Researcher: The target is large ribosomal subunit protein mL53, from Chlamydomonadales.

Target sequence: MLKHLKRVFVQFTPGDPKAASARELLQRVSSDKAKKSNPGCVVAFKVQEAAASNAERAYVDLTFTDNDTRRVVTAELSVDDVSRIIQQKAGEMEMKGVMKEVGHDPWRIENRLPPSSSA

Starting minibinder sequence: SELIRRLMREAMGRMRRIMAANAGPGEPVILSDRDMSAFLAALNRYDMLAEMLREVERAERRANN

Backbone model:
């Protein structure tokens, strides 16, 4: 689950049903299994005690190993929906690797970016 | 429902103490495995109590109609 992530930040409002998926995600990424899969992934959170909007009451910030950061508002999403978003990005990263090895294209913008800038 | 609210305040107090020991106000919190387990137990208790409170208050509204 955490293989392609370097940081997971979760913000949520305790007691709010709209924050249940964010709470469950925090539990999953803090598990021993998740830590064994990627012990270098930093897990952080913040409690929002009073939220005026879905964007404040429940969201996650995902930082991938290529330094892409995505914010996902989770108030209307299940934890499985968030997992699907993570897996979609992971698949995109794997597809870029396959295309690079099989069909090299030096004129594509992602091919001009130095790989070391993401390390 | 006053008992439920009191228990919720106690669980929130436990969460706040754990967070305050590990981060300043408004800062992201990073916990050890032990402190994370304690925080999540208090969080789960708080959320369960909040659900009970909503159900009690819903039942009270039905009884008054």
């Amino acid at each position: 689950m955490l293989k392609h992530l370097k940081r997971v930040f979760v913000q949520f409002t305790p007691g709010d049903p709209k924050a249940a998926s964010a709470r469950e995600l925090l539990q999953r990424v803090s598990s021993d299994k998740a830590k064994k899969s990627n012990p270098g992934c930093v897990v952080a959170f913040k409690v929002q005690e009073a939220a005026a909007s879905n964007a404040e009451r429940a969201y996650v910030d995902l930082t991938f190993t290529d330094n892409d950061t995505r914010r996902v508002v989770t108030a209307e999403l299940s934890v499985d929906d968030v997992s699907r978003i993570i897996q979609q990005k992971a698949g995109e990263m794997e597809m870029k690797g396959v295309m690079k090895e099989v069909g090299h294209d030096p004129w594509r913008i992602e091919n001009r970016l130095p790989p070391s800038s993401s390390a | 429902s006053e008992l439920i609210r009191r228990l919720m305040r106690e669980a929130m107090g436990r969460m706040r103490r754990i967070m305050a020991a590990n981060a300043g106000p408004g800062e992201p919190v990073i916990l050890s495995d032990r402190d994370m387990s304690a925080f999540l137990a208090a969080l789960n208790r708080y959320d369960m109590l909040a659900e009970m409170l909503r159900e009690v208050e819903r039942a009270e509204r039905r009884a008054n109609n």

Modeller: Every structure and outcome here is computed rather than measured, with each effect coming from a comparison of predicted interfaces.

Researcher: What happens to binding when the binder takes P28W and L43W?

Modeller: It likely goes down. In the binder's loop, Pro28 rests against target Phe9, and tryptophan extends that contact to Val10, Ala44, Phe45 and Lys46. In binder helix 2, Trp43 keeps leucine's contacts with target Phe12 and Arg23 but trades Pro14 for Leu26. Touching more of the target need not mean fitting it better.

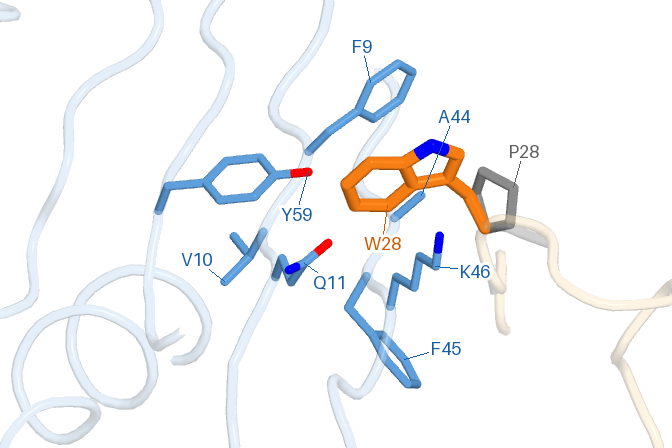
P28W near target Phe9, Ala44, Phe45 and Lys46, with the old side chain gray, the new one orange and target residues blue. The close-ups each come from a single predicted structure, whose polar contacts are dashed; the text counts only contacts that most of the models share.

Researcher: Were the binder to carry M12K and L31M, how would it fare?

Modeller: Likely worse than the running best, still the starting design. In binder helix 1, Met12 lies against target Pro14, whereas lysine forms a salt bridge with Glu49. Loop position 31 meets target Phe45 either way. An exposed charge pair may be poor compensation for a hydrophobic contact.

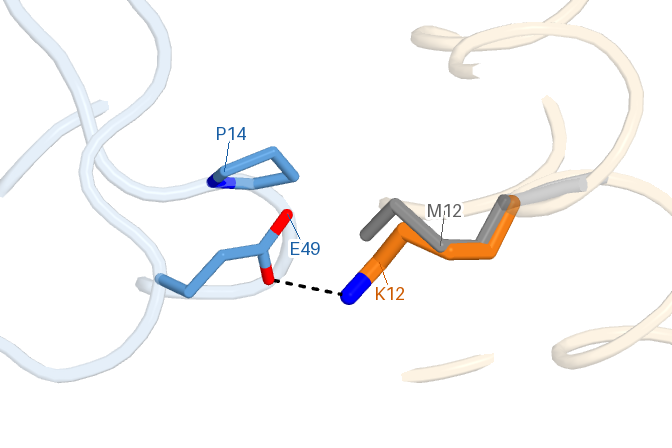
M12K with target Pro14 and Glu49.

Researcher: Predict the consequence of G26L with F39L.

Modeller: Probably much weaker engagement. Binder Gly26, in the loop, only grazes target Lys46, and leucine finds no lasting partner. Binder Phe39, in helix 2, contacts both target Phe12 and Phe45, while leucine reaches only Phe45. A broad ring may be needed to span these two aromatics.

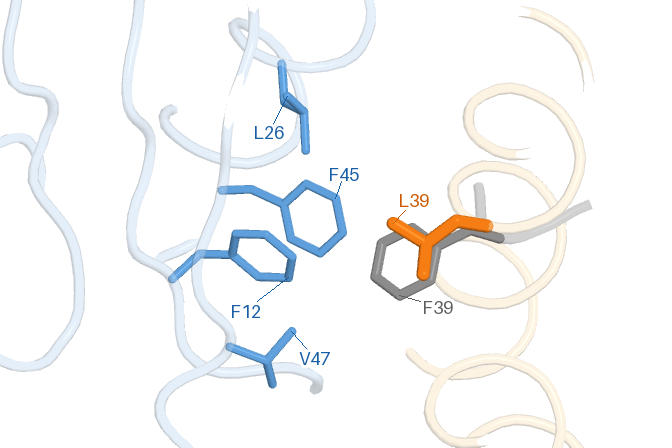
F39L with target Phe12, Leu26, Phe45 and Val47.

Researcher: Should I expect a G26D and D33E variant to bind better or worse?

Modeller: Neither; the prediction is about the same, so the running best stays. Binder Asp26 makes no steady contact. In helix 2, replacing Asp33 with glutamate loses a salt bridge to target Lys35 and puts negative charge near target Asp32. That looks unfavorable, so the bridge may contribute little.

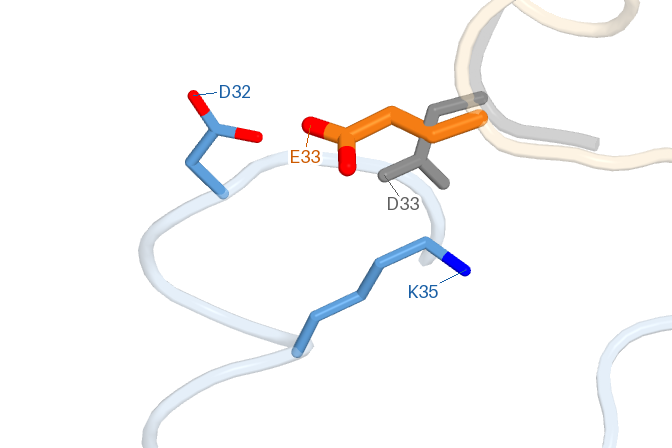
D33E with target Asp32 and Lys35.

Researcher: Following F39M and D47G, how does the binder compare?

Modeller: It is predicted to bind worse. Binder Met39, like leucine, keeps target Phe45 but loses Phe12. Binder Asp47, in helix 2, hydrogen-bonds to the backbone of target Gly15 and forms a salt bridge with Arg23; glycine does neither. Binder Asn44 also loses its hydrogen bond to that arginine. Either substitution could be responsible.

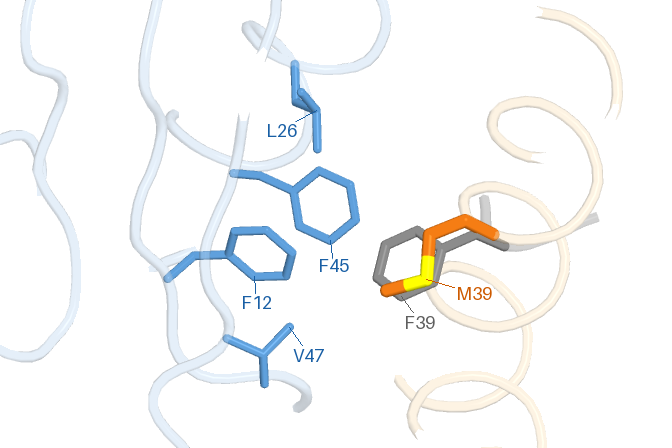
F39M with target Phe12, Leu26, Phe45 and Val47.

Researcher: What happens to binding with D47Q and R54Y?

Modeller: It likely stays put, and neither is kept. Binder Gln47 retains the bond to target Gly15 and contact with Arg23, but the salt bridge goes, as does binder Asn44's bond to Arg23. Further along helix 2, tyrosine gives up Arg54's hydrogen bond to target Gly15 and contact with Pro17. These interactions appear dispensable here.

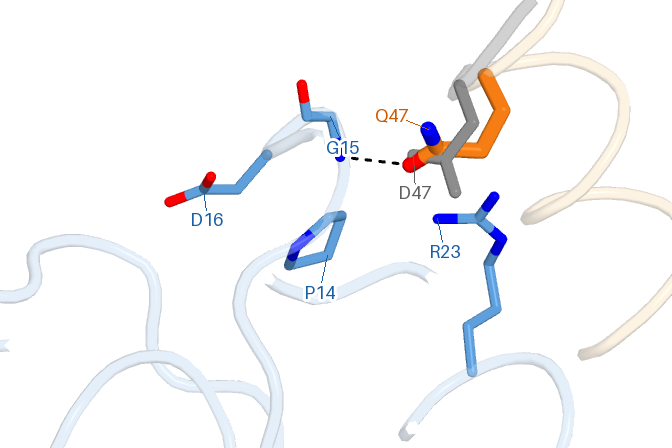
D47Q with target Pro14, Gly15, Asp16 and Arg23.

Researcher: How would a binder carrying R17A and E60Q fare?

Modeller: Likely better, and it becomes the running best. Neither position 17 in binder helix 1 nor position 60 in helix 2 holds a steady target contact, before or after. Alanine favors helices, but the contacts don't explain the gain.

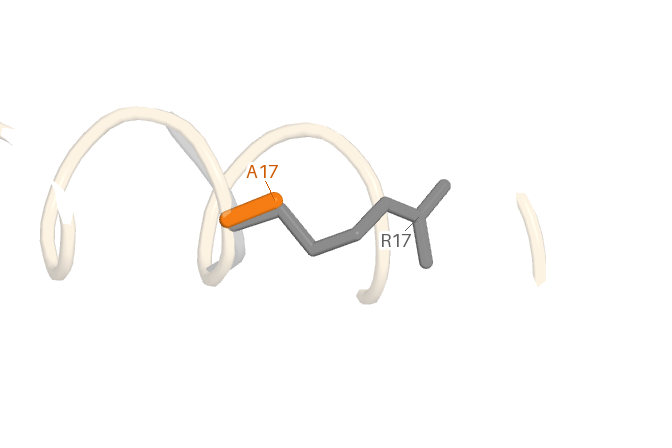
R17A, with no target residue close enough to draw.

Researcher: What do you predict for R45E with M52Q?

Modeller: Probably no change in engagement, so neither is carried forward. Both lie in binder helix 2 without lasting target contacts in either form, which may be why even a charge reversal is tolerated.

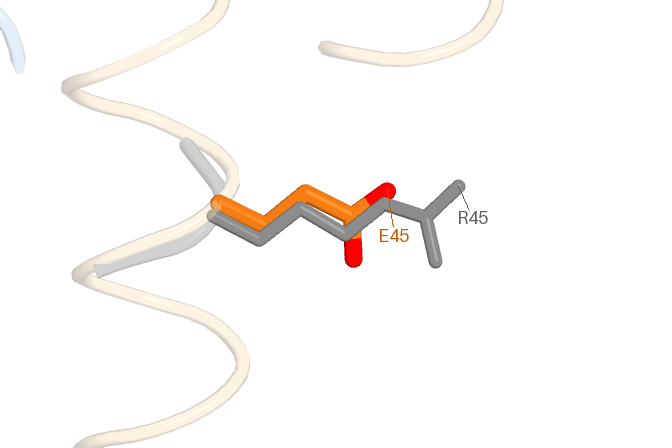
R45E, with no target residue near enough to show.

Researcher: I'm considering ordering the L31A and F39Y variant. Is it better or worse?

Modeller: Far worse in the prediction, with no reliable placement on the target, so the new contacts can't be read. Binder Leu31 and Phe39 both normally touch target Phe45. Shrinking one and adding a hydroxyl to the other may disrupt that hydrophobic cluster.

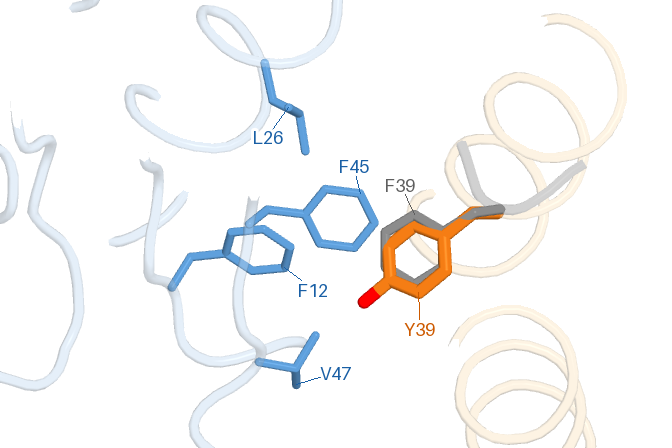
F39Y with target Phe12, Leu26, Phe45 and Val47.

Researcher: How does the binder compare after M36Y and Y46V, both in helix 2?

Modeller: Its predicted binding is worse. Binder Tyr36 keeps methionine's contact with target Phe45, touches Ser30 and hydrogen-bonds to the Val43 backbone. Binder Val46 keeps target Pro14 but loses tyrosine's contact with Gly15. Elsewhere, binder Met12 and Met15 gain contacts with target Glu49 and Pro14 respectively, while binder Asp33 nears the like-charged target Asp32. The additions may not offset that repulsion and the reduced cover over the target's loop.

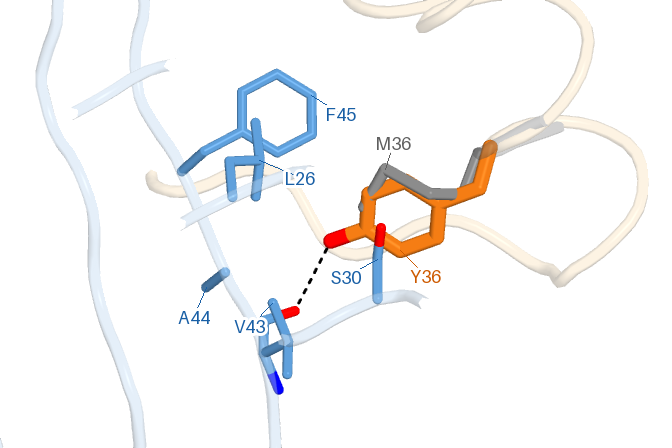
M36Y with target Leu26, Ser30, Val43, Ala44 and Phe45.

Researcher: What does binding do with R45Y and E57L?

Modeller: It likely goes up, and both join R17A and E60Q in the running best. These binder helix 2 positions make no steady target contact before or after, so the contacts leave this gain unexplained.

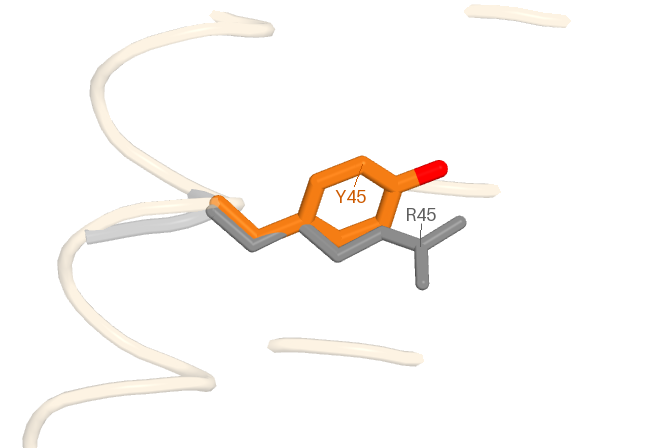
R45Y, with no target residue within drawing range.

Researcher: Were the next step E10P with D47E, how would the binder fare?

Modeller: Likely better, and both are carried forward. Position 10 in binder helix 1 stays clear of the target. Binder Glu47 preserves aspartate's bond to target Gly15 and salt bridge with Arg23, and also touches Pro14. Binder Leu40 loses target Leu26, and binder Asn44 its bond to Arg23. Glutamate's extra reach plausibly helps, though its effect can't be separated from the proline's.

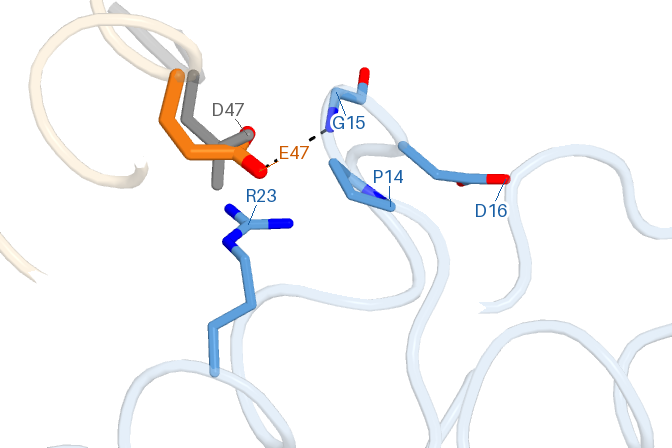
D47E with target Pro14, Gly15, Asp16 and Arg23.

Researcher: Predict the effect of P28I with E47D.

Modeller: Probably weaker engagement. Binder Ile28 touches target Phe9 as proline does, while restoring Asp47 keeps the polar interactions but loses target Pro14. Binder Leu40 regains target Leu26, and binder Ile30 loses Val42. This fits a preference for glutamate, although losing proline's rigidity could also matter.

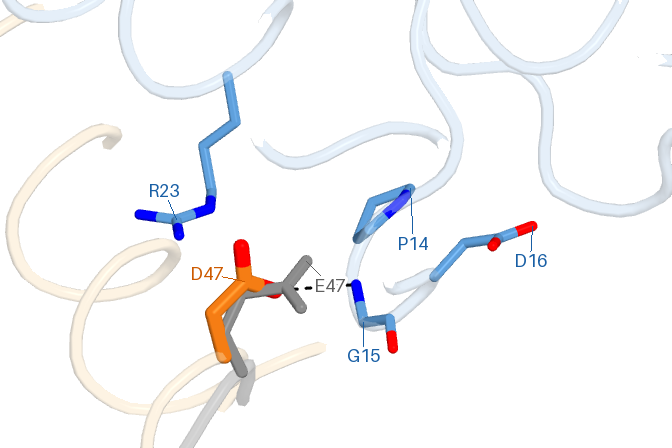
E47D with target Pro14, Gly15, Asp16 and Arg23.

Researcher: Would an E27L and L40Y variant bind better or worse?

Modeller: Worse; predicted binding drops. Binder loop position 27 just brushes target Phe45 either way. In helix 2, Leu40 contacts target Gln27, and tyrosine adds Leu26 and Ser30, hydrogen-bonding to the serine. However, binder Met36 loses target Phe45, so the larger ring may unsettle neighboring packing.

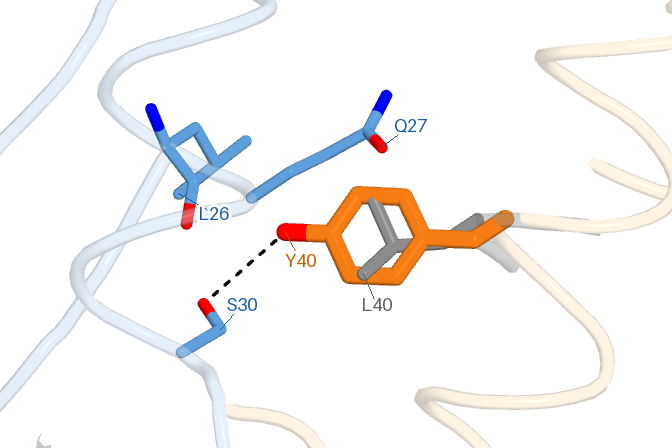
L40Y with target Leu26, Gln27 and Ser30.

Researcher: Following P28F and R54K, how does it compare with the running best?

Modeller: It is expected to bind far worse. Binder Phe28 keeps target Phe9 and adds Ala44, and binder Glu27 gains a salt bridge with target Lys46. But Lys54 loses arginine's hydrogen bond, only skimming target Gly15 and Pro17, and binder Tyr46 also loses Gly15. Hold on that loop may be weakened, though the earlier tolerance of R54Y cautions against blaming lysine alone.

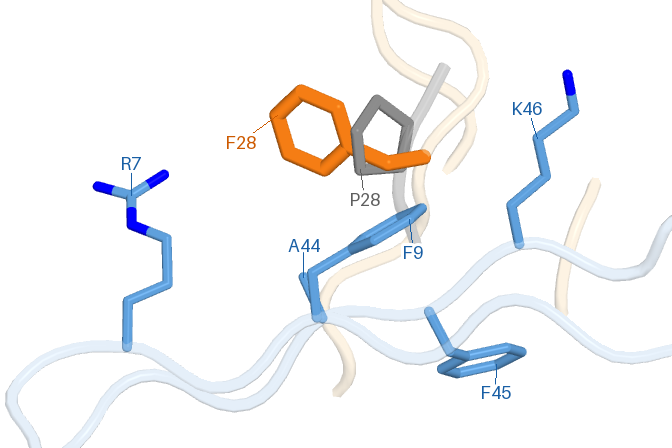
P28F with target Arg7, Phe9, Ala44, Phe45 and Lys46.

Researcher: What happens to binding with L43Y and R54Y?

Modeller: It likely falls sharply. Binder Tyr43 adds target Pro14 to leucine's Phe12 and Arg23, and binder Leu40 regains Leu26. Binder Tyr54 again loses arginine's contacts, and Tyr46 loses target Gly15. Since R54Y was tolerated earlier, I suspect crowding at position 43, but the surrounding sequence has changed too.

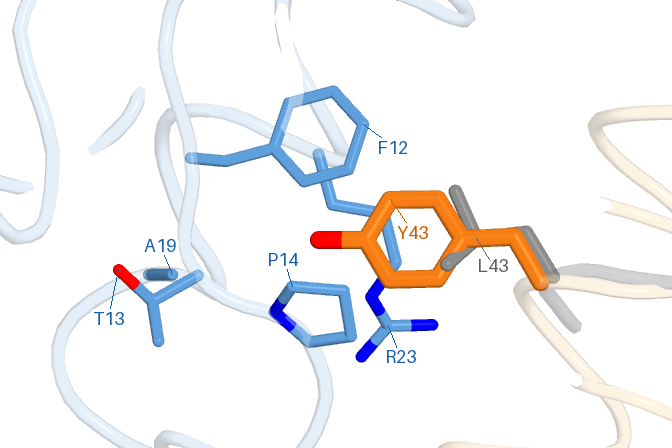
L43Y with target Phe12, Pro14, Ala19 and Arg23.

Researcher: How would the binder fare with L40A and E47M?

Modeller: Likely far worse. Binder Ala40 hardly reaches target Gln27, which leucine contacts. Binder Met47 still lies against target Arg23 but loses the salt bridge, the Gly15 hydrogen bond and the Pro14 contact. Methionine has glutamate's reach without its polar end, which probably matters, as may the gap left by alanine.

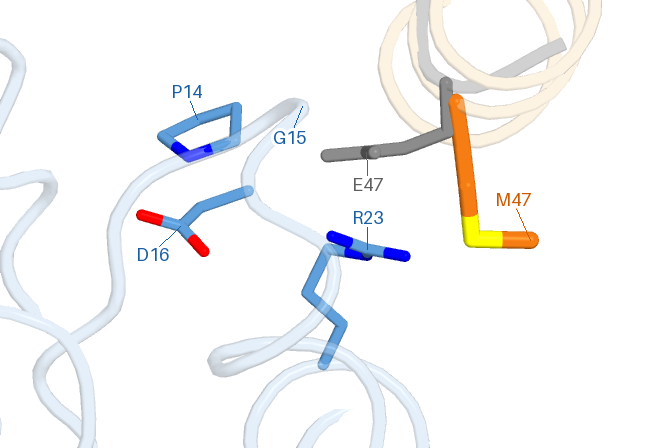
E47M with target Pro14, Gly15, Asp16 and Arg23.

Researcher: Predict the consequence of L40Y with L43F.

Modeller: Probably much weaker engagement. Binder Tyr40 touches target Leu26 as well as Gln27 and hydrogen-bonds to both backbones. Binder Phe43 keeps target Phe12 and Arg23 and gains Pro14, which binder Glu47 loses. Binder Asp33 also approaches target Asp32. Two rings replacing leucines a helical turn apart may force a poorer fit.

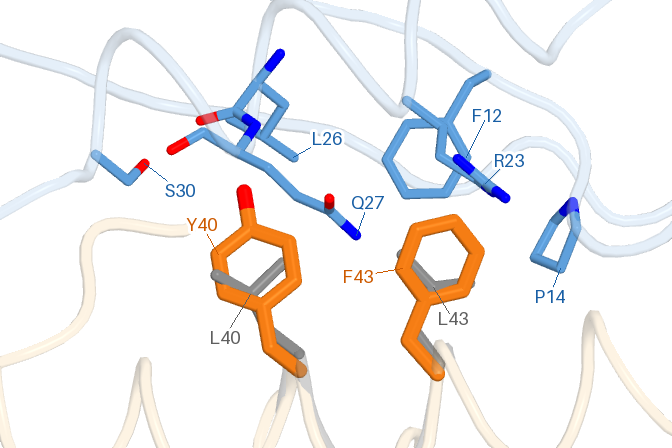
L43F and L40Y with target Phe12, Pro14, Arg23, Leu26, Gln27 and Ser30.

Researcher: Which design is best overall?

Modeller: The one carrying E10P, R17A, R45Y, D47E, E57L and E60Q. Its interface is modelled with confidence, and its predicted binding is far better than the start's.

Final sequence: SELIRRLMRPAMGRMRAIMAANAGPGEPVILSDRDMSAFLAALNYYEMLAEMLREVLRAQRRANN

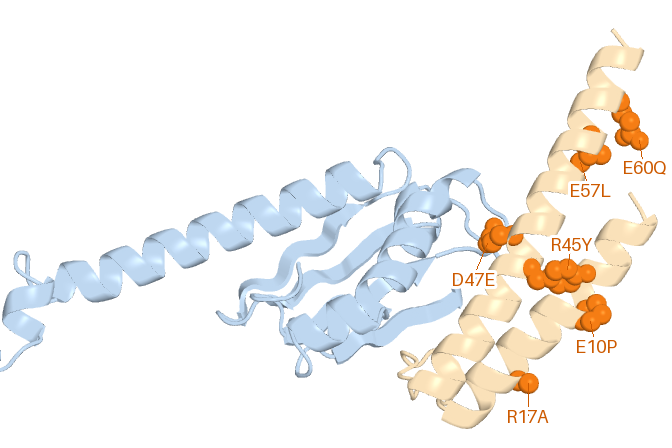
The final complex, with the target pale blue, the binder pale orange and side chains that differ from the start as orange spheres.

Researcher: What does this target want from a binder?

Modeller: The predictions favor a hydrophobic cluster around target Phe45, supplied by binder Met19, Val29, Leu31, Met36 and Phe39. Val29 also pairs with its backbone, flanked by binder Pro28 on target Phe9 and Ile30 on Val42 and Ala44. Phenylalanine appears best at binder position 39, where it also reaches target Phe12 and Val47.

Around target Pro14 and Gly15, they favor keeping binder Met12 and Tyr46, with glutamate at 47 to touch both while pairing with target Arg23. Binder Arg54 adds a hydrogen bond to that loop, though it is not always needed. Binder Arg16 and Asp33 pair with target Glu49 and Lys35, but the latter bridge seems expendable.

They favor leucine at binder positions 40 and 43, against target Gln27 and against Phe12 and Arg23 respectively. Avoid aromatic rings there or in place of binder Pro28: every such variant is predicted worse despite added contacts. Also avoid side chains at 47 that cannot bond to target Gly15. Substitutions always come in pairs here, so these preferences are inferences. Positions away from the interface deserve attention too, since only one of the retained substitutions touches the target.